Changing a nanobody interface against a response regulator receiver domain

The target is a response regulator receiver domain-containing protein from Alphaproteobacteria, and the binder is a nanobody (VHH). All structures and binding effects described here are computed, not measured.

Target sequence: MASSSPPHSVLVVDDEVLVRMDLADTMQEAGFHIYEAGSADEAIRIMEAHPGIGALFTDIAMPGSMDGLKLAHYVRDRWPPTRIVVASGHTECGADVLPRGALFIAKPFRQSDLTRAMQAIGADTGPGGRS

Starting design: QLQLVESGGGLVQAGGSLRLSCTASGRIHAMGWFRQGPGKEREFVALINWRSGRTYYADSVKGRFTISRDNAKNTLYLQMNSLKSEDTAVYYCAAARDLLYDNFDFDYWGKGTRVTVSS

Folding the sequences together gives this model.
């Protein structure tokens, strides 16, 4: 039962600029419209300004008032339809700490892993129709 | 096996300009420039995503250095303007053929080209 539309826009949150830039470039080449944030606070401002964002991709380990796991929970509570992917190299991120419906992706990962994660949460946001 | 060949290093006076080149022998995903000054650790200078052309610069070189590429020649450039003595370093070309999302690591490195900026 496909109850939600695929998001066309994704917010990518990572404090490591080189990783964030390459993630955003890869997703943009795959047909998504990409917003970028370097912190949870910036991410929230962007989410508030752009109600069309349908997915959040966030790294856990970020400086500031809120790490990526806390950000993911905040987004789930504030914008419930948003699809959420959380990336981490830490083993302490178990399924019971993620917000409901969030996907976990372990670092390091390849572009194919990213594509699978986005498809697995139903976030096929390509510009084309169905086939 | 990817090979990287740098050129364009040399001696230049402060305030001058120099252009570095790096030719890659095969397919690349991203390329960048790093440098190592005397007695210092190697540091990031600039990066370009090969397919998209999107660039990123270290703060110390923003506004003075420009990274660019020629897709047809498989060649990376670094235009260095307003050179300062602290830009004296061996400059390394680096490339990633396939990218793992963890750290932004480059798998292939050139032998380097020396840039010396004199007063």
């Amino acid at each position: 039962m496909a109850s939600s539309s695929p998001p066309h826009s994704v917010l990518v949150v990572d404090d490591e600029v080189l990783v964030r830039m390459d993630l955003a470039d890869t997703m943009q080449e795959a047909g998504f419209h990409i917003y970028e944030a370097g912190s949870a606070d910036e991410a929230i401002r962007i989410m508030e300004a752009h109600p069309g964002i349908g997915a959040l991709f966030t790294d856990i380990a970020m400086p500031g008032s809120m790490d990526g796991l806390k950000l993911a929970h905040y987004v789930r509570d504030r914008w419930p339809p948003t699809r959420i992917v959380v990336a981490s190299g830490h083993t302490e991120c178990g399924a019971d700490v993620l917000p409901r419906g969030a996907l976990f992706i372990a670092k390091p990962f390849r572009q194919s892993d990213l594509t699978r994660a986005m498809q697995a949460i139903g976030a096929d946001t390509g510009p084309g129709g169905r086939s | 096996q990817l090979q990287l060949v740098e050129s364009g290093g040399g001696l230049v006076q402060a305030g001058g300009s120099l252009r570095l080149s790096c030719t890659a022998s095969g397919r690349i995903h991203a390329m960048g420039w790093f440098r190592q000054g005397p007695g210092k650790e190697r540091e990031f200078v600039a990066l370009i995503n090969w397919r998209s052309g999107r660039t990123y610069y270290a703060d110390s070189v923003k506004g003075r250095f420009t990274i660019s590429r020629d897709n047809a020649k498989n060649t990376l450039y670094l235009q260095m303007n307003s050179l300062k003595s602290e830009d004296t370093a061996v400059y390394y070309c680096a490339a990633a053929r396939d990218l793992l999302y963890d750290n932004f690591d480059f798998d292939y490195w050139g032998k380097g080209t020396r840039v010396t900026v004199s007063s």

The starting design has no reliably modelled position on the target. Each trial changes the template, meaning the best design so far, and is compared with it. Residues are numbered sequentially along each chain, not by an antibody scheme.

Trial 1. A30N replaces an alanine whose contacts cannot be assigned. The variant is expected to be a much stronger binder and becomes the template. It has a defined position, with N30 hydrogen bonded to target D22. An amide can donate a hydrogen bond to a carboxylate where a methyl group cannot, which probably helps anchor the binder on this helix.

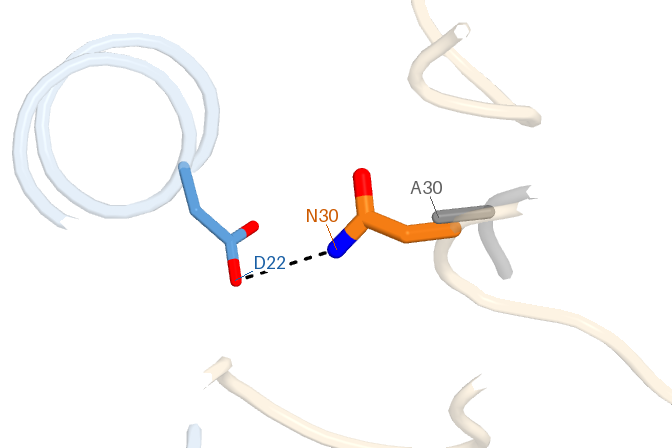
A30N beside target D22, with the old side chain gray, the new one orange and the target blue. Dashes in these pictures mark polar contacts in a single prediction; the text goes by what most predictions agree on, which may be fewer bonds.

Trial 2. S52R/A96N/L99F changes a serine hydrogen bonded to target D25, an alanine without steady target contact, and a leucine against target D22, F109, R110, Q111 and L114. Predicted affinity is far higher, and all three changes are carried forward. R52 lies along target D25, Q28 and E29, F99 gains target L23 and T26 while leaving L114, and N96 finds no lasting partner. Binder Y101 also gains a hydrogen bond to target D14, although binder H29 and D98 lose their hold on target Q111. Arginine plausibly suits the acidic helix and phenylalanine the partly nonpolar surface nearby, but this trial cannot separate their effects.

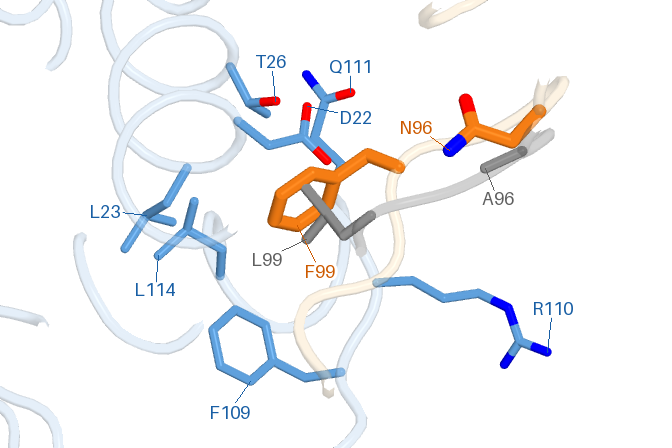
L99F and A96N with target D22, L23, T26, F109, R110, Q111 and L114.

Trial 3. In Y56R/Y101H/D102V, the old Y56 covers target V17, L18 and M21, and D102 touches target P108. Y101 hydrogen bonds to target D14 amid V19, L23, F57, K107 and F109. The changes are predicted to impair binding severely. R56 keeps only target M21, and V102 grazes the surface. H101 bonds to the target loop at K107 and F109 but loses D14, V19, L23 and F57. The forfeited tyrosine contacts are a likely cause.

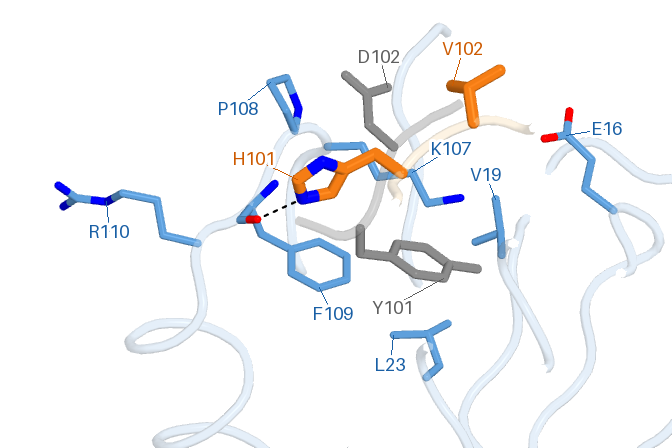
Y101H and D102V with target E16, V19, L23 and K107 to R110.

Trial 4. R51S/N103V replaces an arginine resting on target E29 and an asparagine that brushes target V19. The result is a predicted gain, and the pair enters the template. S51 hydrogen bonds to target E29, while V103 remains marginal. A short hydroxyl side chain may fit this glutamate better than a long, flexible one, though neither change is tested alone.

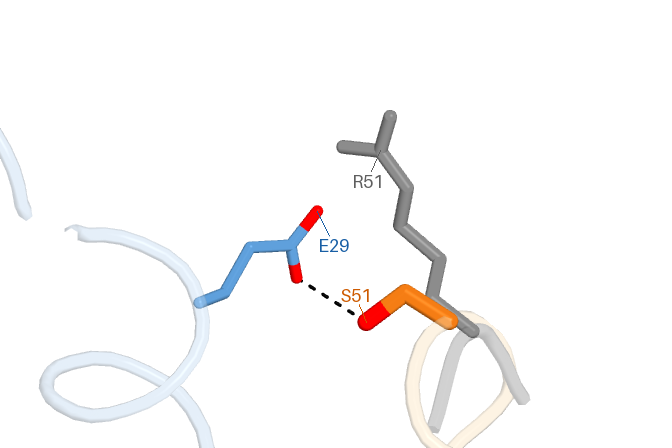
R51S beside target E29.

Trial 5. R52S/L100G/V103S shrinks R52, which contacts target D25, Q28 and E29, and L100, which contacts target P108 and R110, and alters the peripheral V103. This is predicted to destabilize the complex greatly. S52 bonds to target D25 alone, while G100 and S103 hardly meet the target. Lost packing probably contributes, and glycine may also loosen the binder loop.

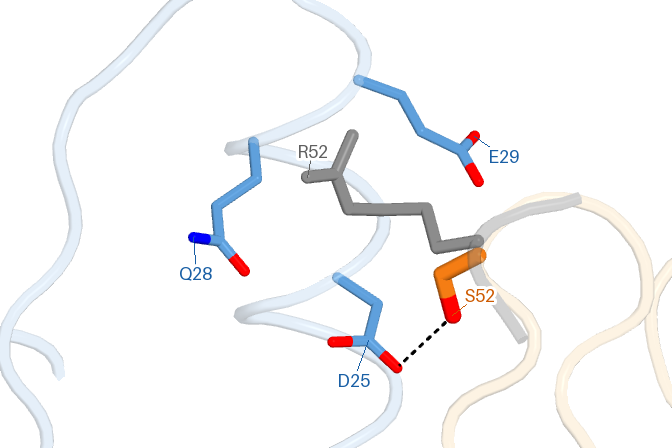
R52S with target D25, Q28 and E29.

Trial 6. D102W puts a large aromatic group where aspartate touches target P108. Predicted affinity is essentially unchanged, so the template keeps D102. W102 contacts both target K107 and P108, suggesting that there is room for bulk here but little reward for it.

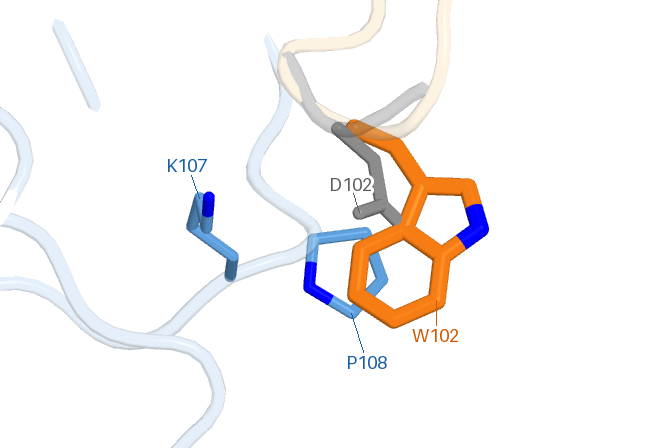
D102W with target K107 and P108.

Trial 7. R54K/D102F changes that same aspartate along with R54, which lies against target M21 and forms salt bridges with target D25 and E36. A large predicted loss follows, and the binder can no longer be placed reliably. Since position 102 tolerates tryptophan, suspicion falls on R54K. Lysine keeps the charge but may be unable to span two carboxylates as a guanidinium group can.

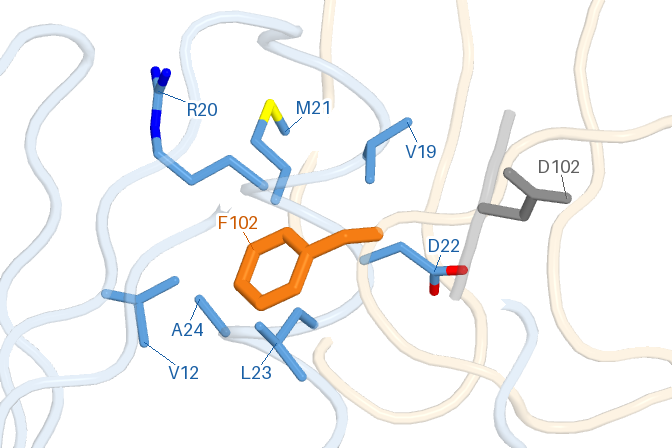
D102F, with the variant laid onto the template's pose, shown with target V12 and V19 to A24.

Trial 8. R52F/Y56F/F104Y alters the arginine along target D25, Q28 and E29, the tyrosine over target V17, L18 and M21, and a phenylalanine against target L18, V19 and D22. The variant is expected to be a much weaker binder. F56 preserves the tyrosine's contacts, F52 loses target Q28, and Y104 holds no steady contact. A poorly accommodated hydroxyl at 104 and the missing positive charge at 52 are both plausible causes.

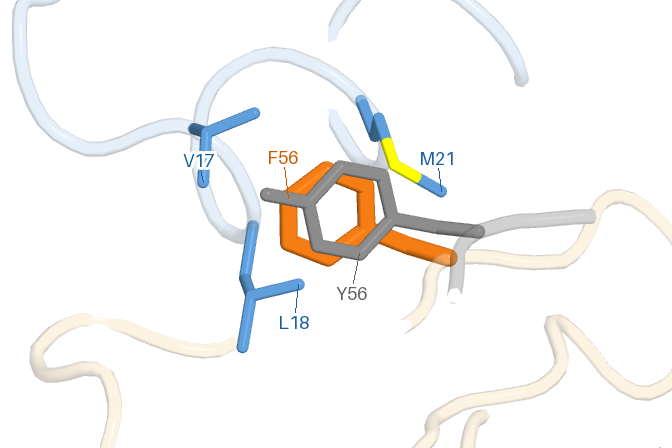
Y56F with target V17, L18 and M21.

Trial 9. F104H changes only the ring that sits on target L18, V19 and D22. Predicted affinity is far lower. H104 retains just target V19. Meanwhile binder Y101 loses target F57, and binder D102 leaves target P108 and approaches the like-charged target E16. With trial 8, this suggests that the patch prefers a wholly nonpolar ring, which may also position the surrounding binder loop.

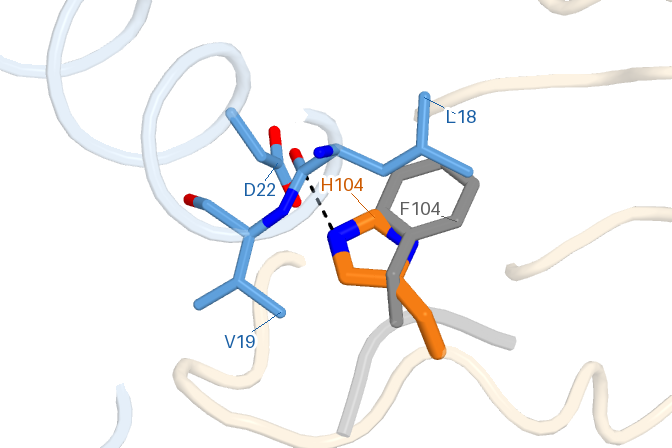
F104H with target L18, V19 and D22.

Trial 10. R54K/D98W/Y101L replaces the arginine bridging target D25 and E36, an aspartate that skims target R110, and the tyrosine bonded to target D14. Together they are predicted to impair binding greatly. No dependable pose emerges, so new contacts cannot be read. Leucine cannot supply the tyrosine's side-chain hydrogen bond, and R54K is again suspect, but individual effects remain unresolved.

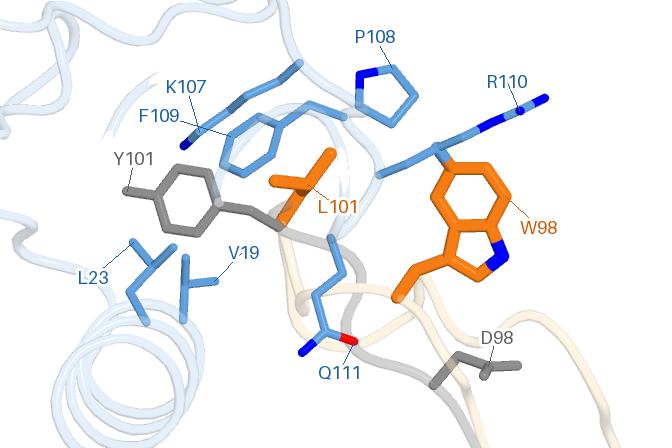
Y101L and D98W with target V19, L23 and K107 to Q111.

Trial 11. F99L restores the original leucine where phenylalanine contacts target D22, L23, T26, F109, R110 and Q111. The predicted loss is large. L99 keeps most of these partners, exchanging target R110 for L114, and binder D102 loses target P108. This single change shows that F99 matters to the prediction. Its broad ring may fill the site better, although the modest contact differences do not explain the size of the effect.

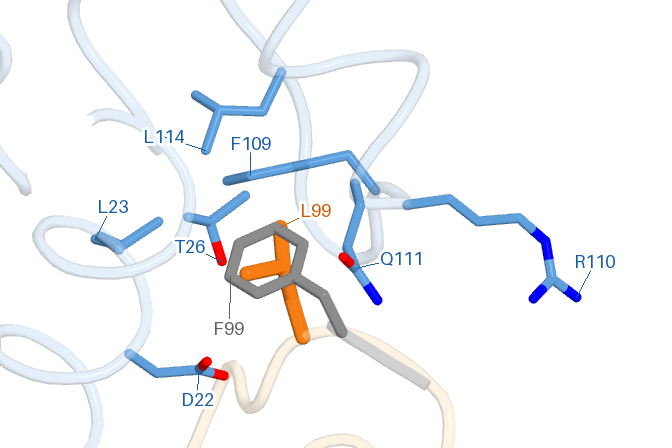
F99L with target D22, L23, T26, F109, R110, Q111 and L114.

Trial 12. I28T/R52S/D102R involves an isoleucine with no regular target partner, the arginine along target D25, Q28 and E29, and the aspartate on target P108. The combination is predicted to destabilize the complex markedly. T28 stays uninvolved and R102 keeps target P108, but S52 only grazes target D25 and E29. As in trial 5, losing the reach and charge of R52 is a likely contributor.

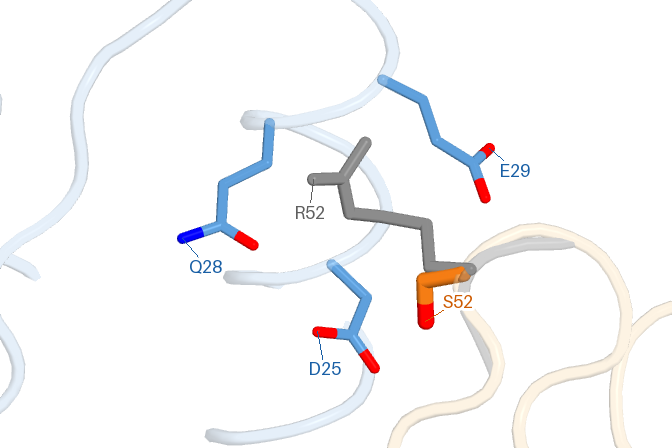
R52S beside target D25, Q28 and E29.

Trial 13. N49R/F99K/Y101E puts charges in place of an asparagine touching target D25 and the two rings that share target L23 and F109. Predicted affinity is much lower, and the binder's placement becomes uncertain. Burying charges against nonpolar residues is probably costly, and E101 might also repel target D14.

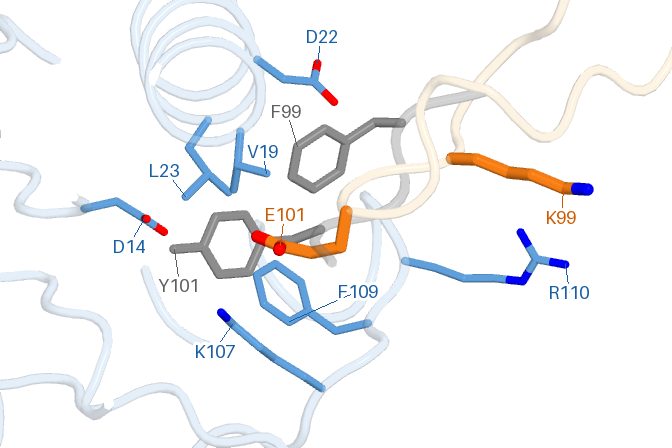
Y101E and F99K with target D14, V19, D22, L23, K107, F109 and R110.

Trial 14. R52S/F99L/D102R changes the arginine on the target's acidic helix, the phenylalanine between that helix and target F109, and the aspartate on target P108. This design is expected to be a far weaker binder. S52 contacts only target D25, L99 loses target D22 and R110, and R102 scarcely engages. Binder Y101 also loses target D14 and V19. New hydrogen bonds from binder H29 to target Q111 and from binder N49 to target D22 apparently cannot compensate, consistent with the cost of F99L alone.

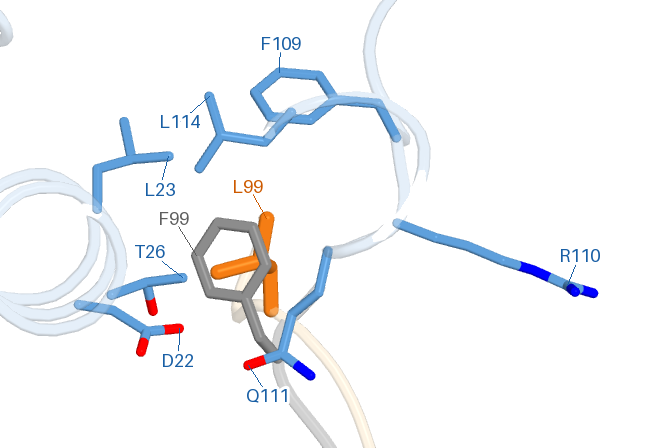
F99L among target D22, L23, T26, F109 to Q111 and L114.

Trial 15. R54M substitutes a long, neutral side chain for the arginine paired with target D25 and E36. It is predicted to impair binding sharply. M54 makes no persistent contact, while binder R52 loses target Q28 and binder D102 loses target P108. The salt bridges probably secure this part of the interface, and the two R54K trials hint that charge alone may not suffice.

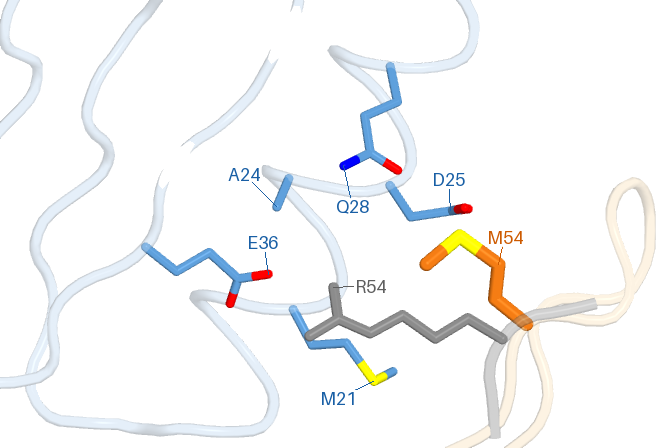
R54M with target M21, A24, D25, Q28 and E36.

Trial 16. S51P/D102S/F104T replaces the serine bonded to target E29, the aspartate on target P108, and the ring on target L18, V19 and D22. The outcome is a large predicted loss. P51 touches target D25 and E29 without the hydrogen bond, S102 brushes target V19, and T104 disengages. Removing F104 is a plausible cause given trial 9, though proline may also disturb its own loop.

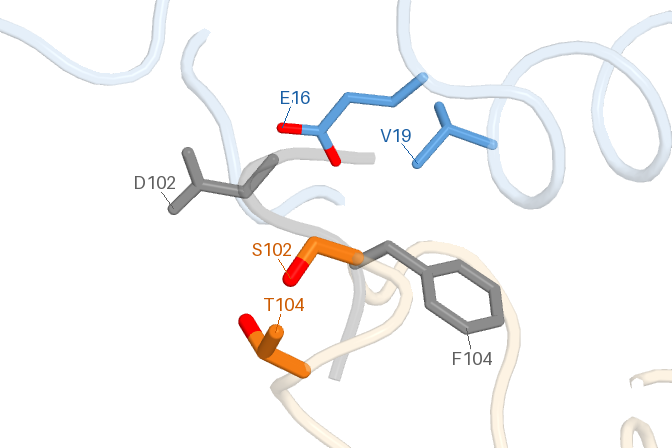
F104T and D102S near target E16 and V19, with the old binder laid onto the new pose.

The best design overall is the template from trial 4, carrying A30N/R51S/S52R/A96N/L99F/N103V. Its interface is modelled with confidence, and it is expected to be a far stronger binder than the starting design.

Final design: QLQLVESGGGLVQAGGSLRLSCTASGRIHNMGWFRQGPGKEREFVALINWSRGRTYYADSVKGRFTISRDNAKNTLYLQMNSLKSEDTAVYYCAANRDFLYDVFDFDYWGKGTRVTVSS

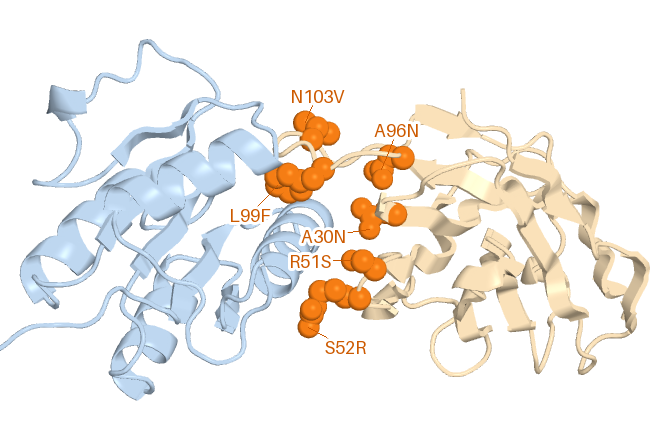
The whole final complex, with the target pale blue, the binder pale orange and side chains that differ from the start as orange spheres.

Against the target's acidic surface, the predictions favor hydrogen bond donors and arginines: binder H29 and N30 for target D22, S51 for target E29, R52 along target D25, Q28 and E29, and R54 bridging target D25 and E36. Against its nonpolar surface they favor aromatic rings: binder Y56 and F104 around target L18, F99 between target L23 and F109, and Y101 reaching target D14 while pairing with the backbone of target F109. Binder L100 adds packing against target P108 and R110.

Single changes support N30, R54, F99 and F104 most directly, whereas the other preferences rest on contacts and combined changes. Binder position 102 accepts tryptophan without predicted benefit. The predictions argue against shortening or neutralizing the two arginines, and against making the rings at binder positions 99, 101 and 104 smaller, more polar or charged.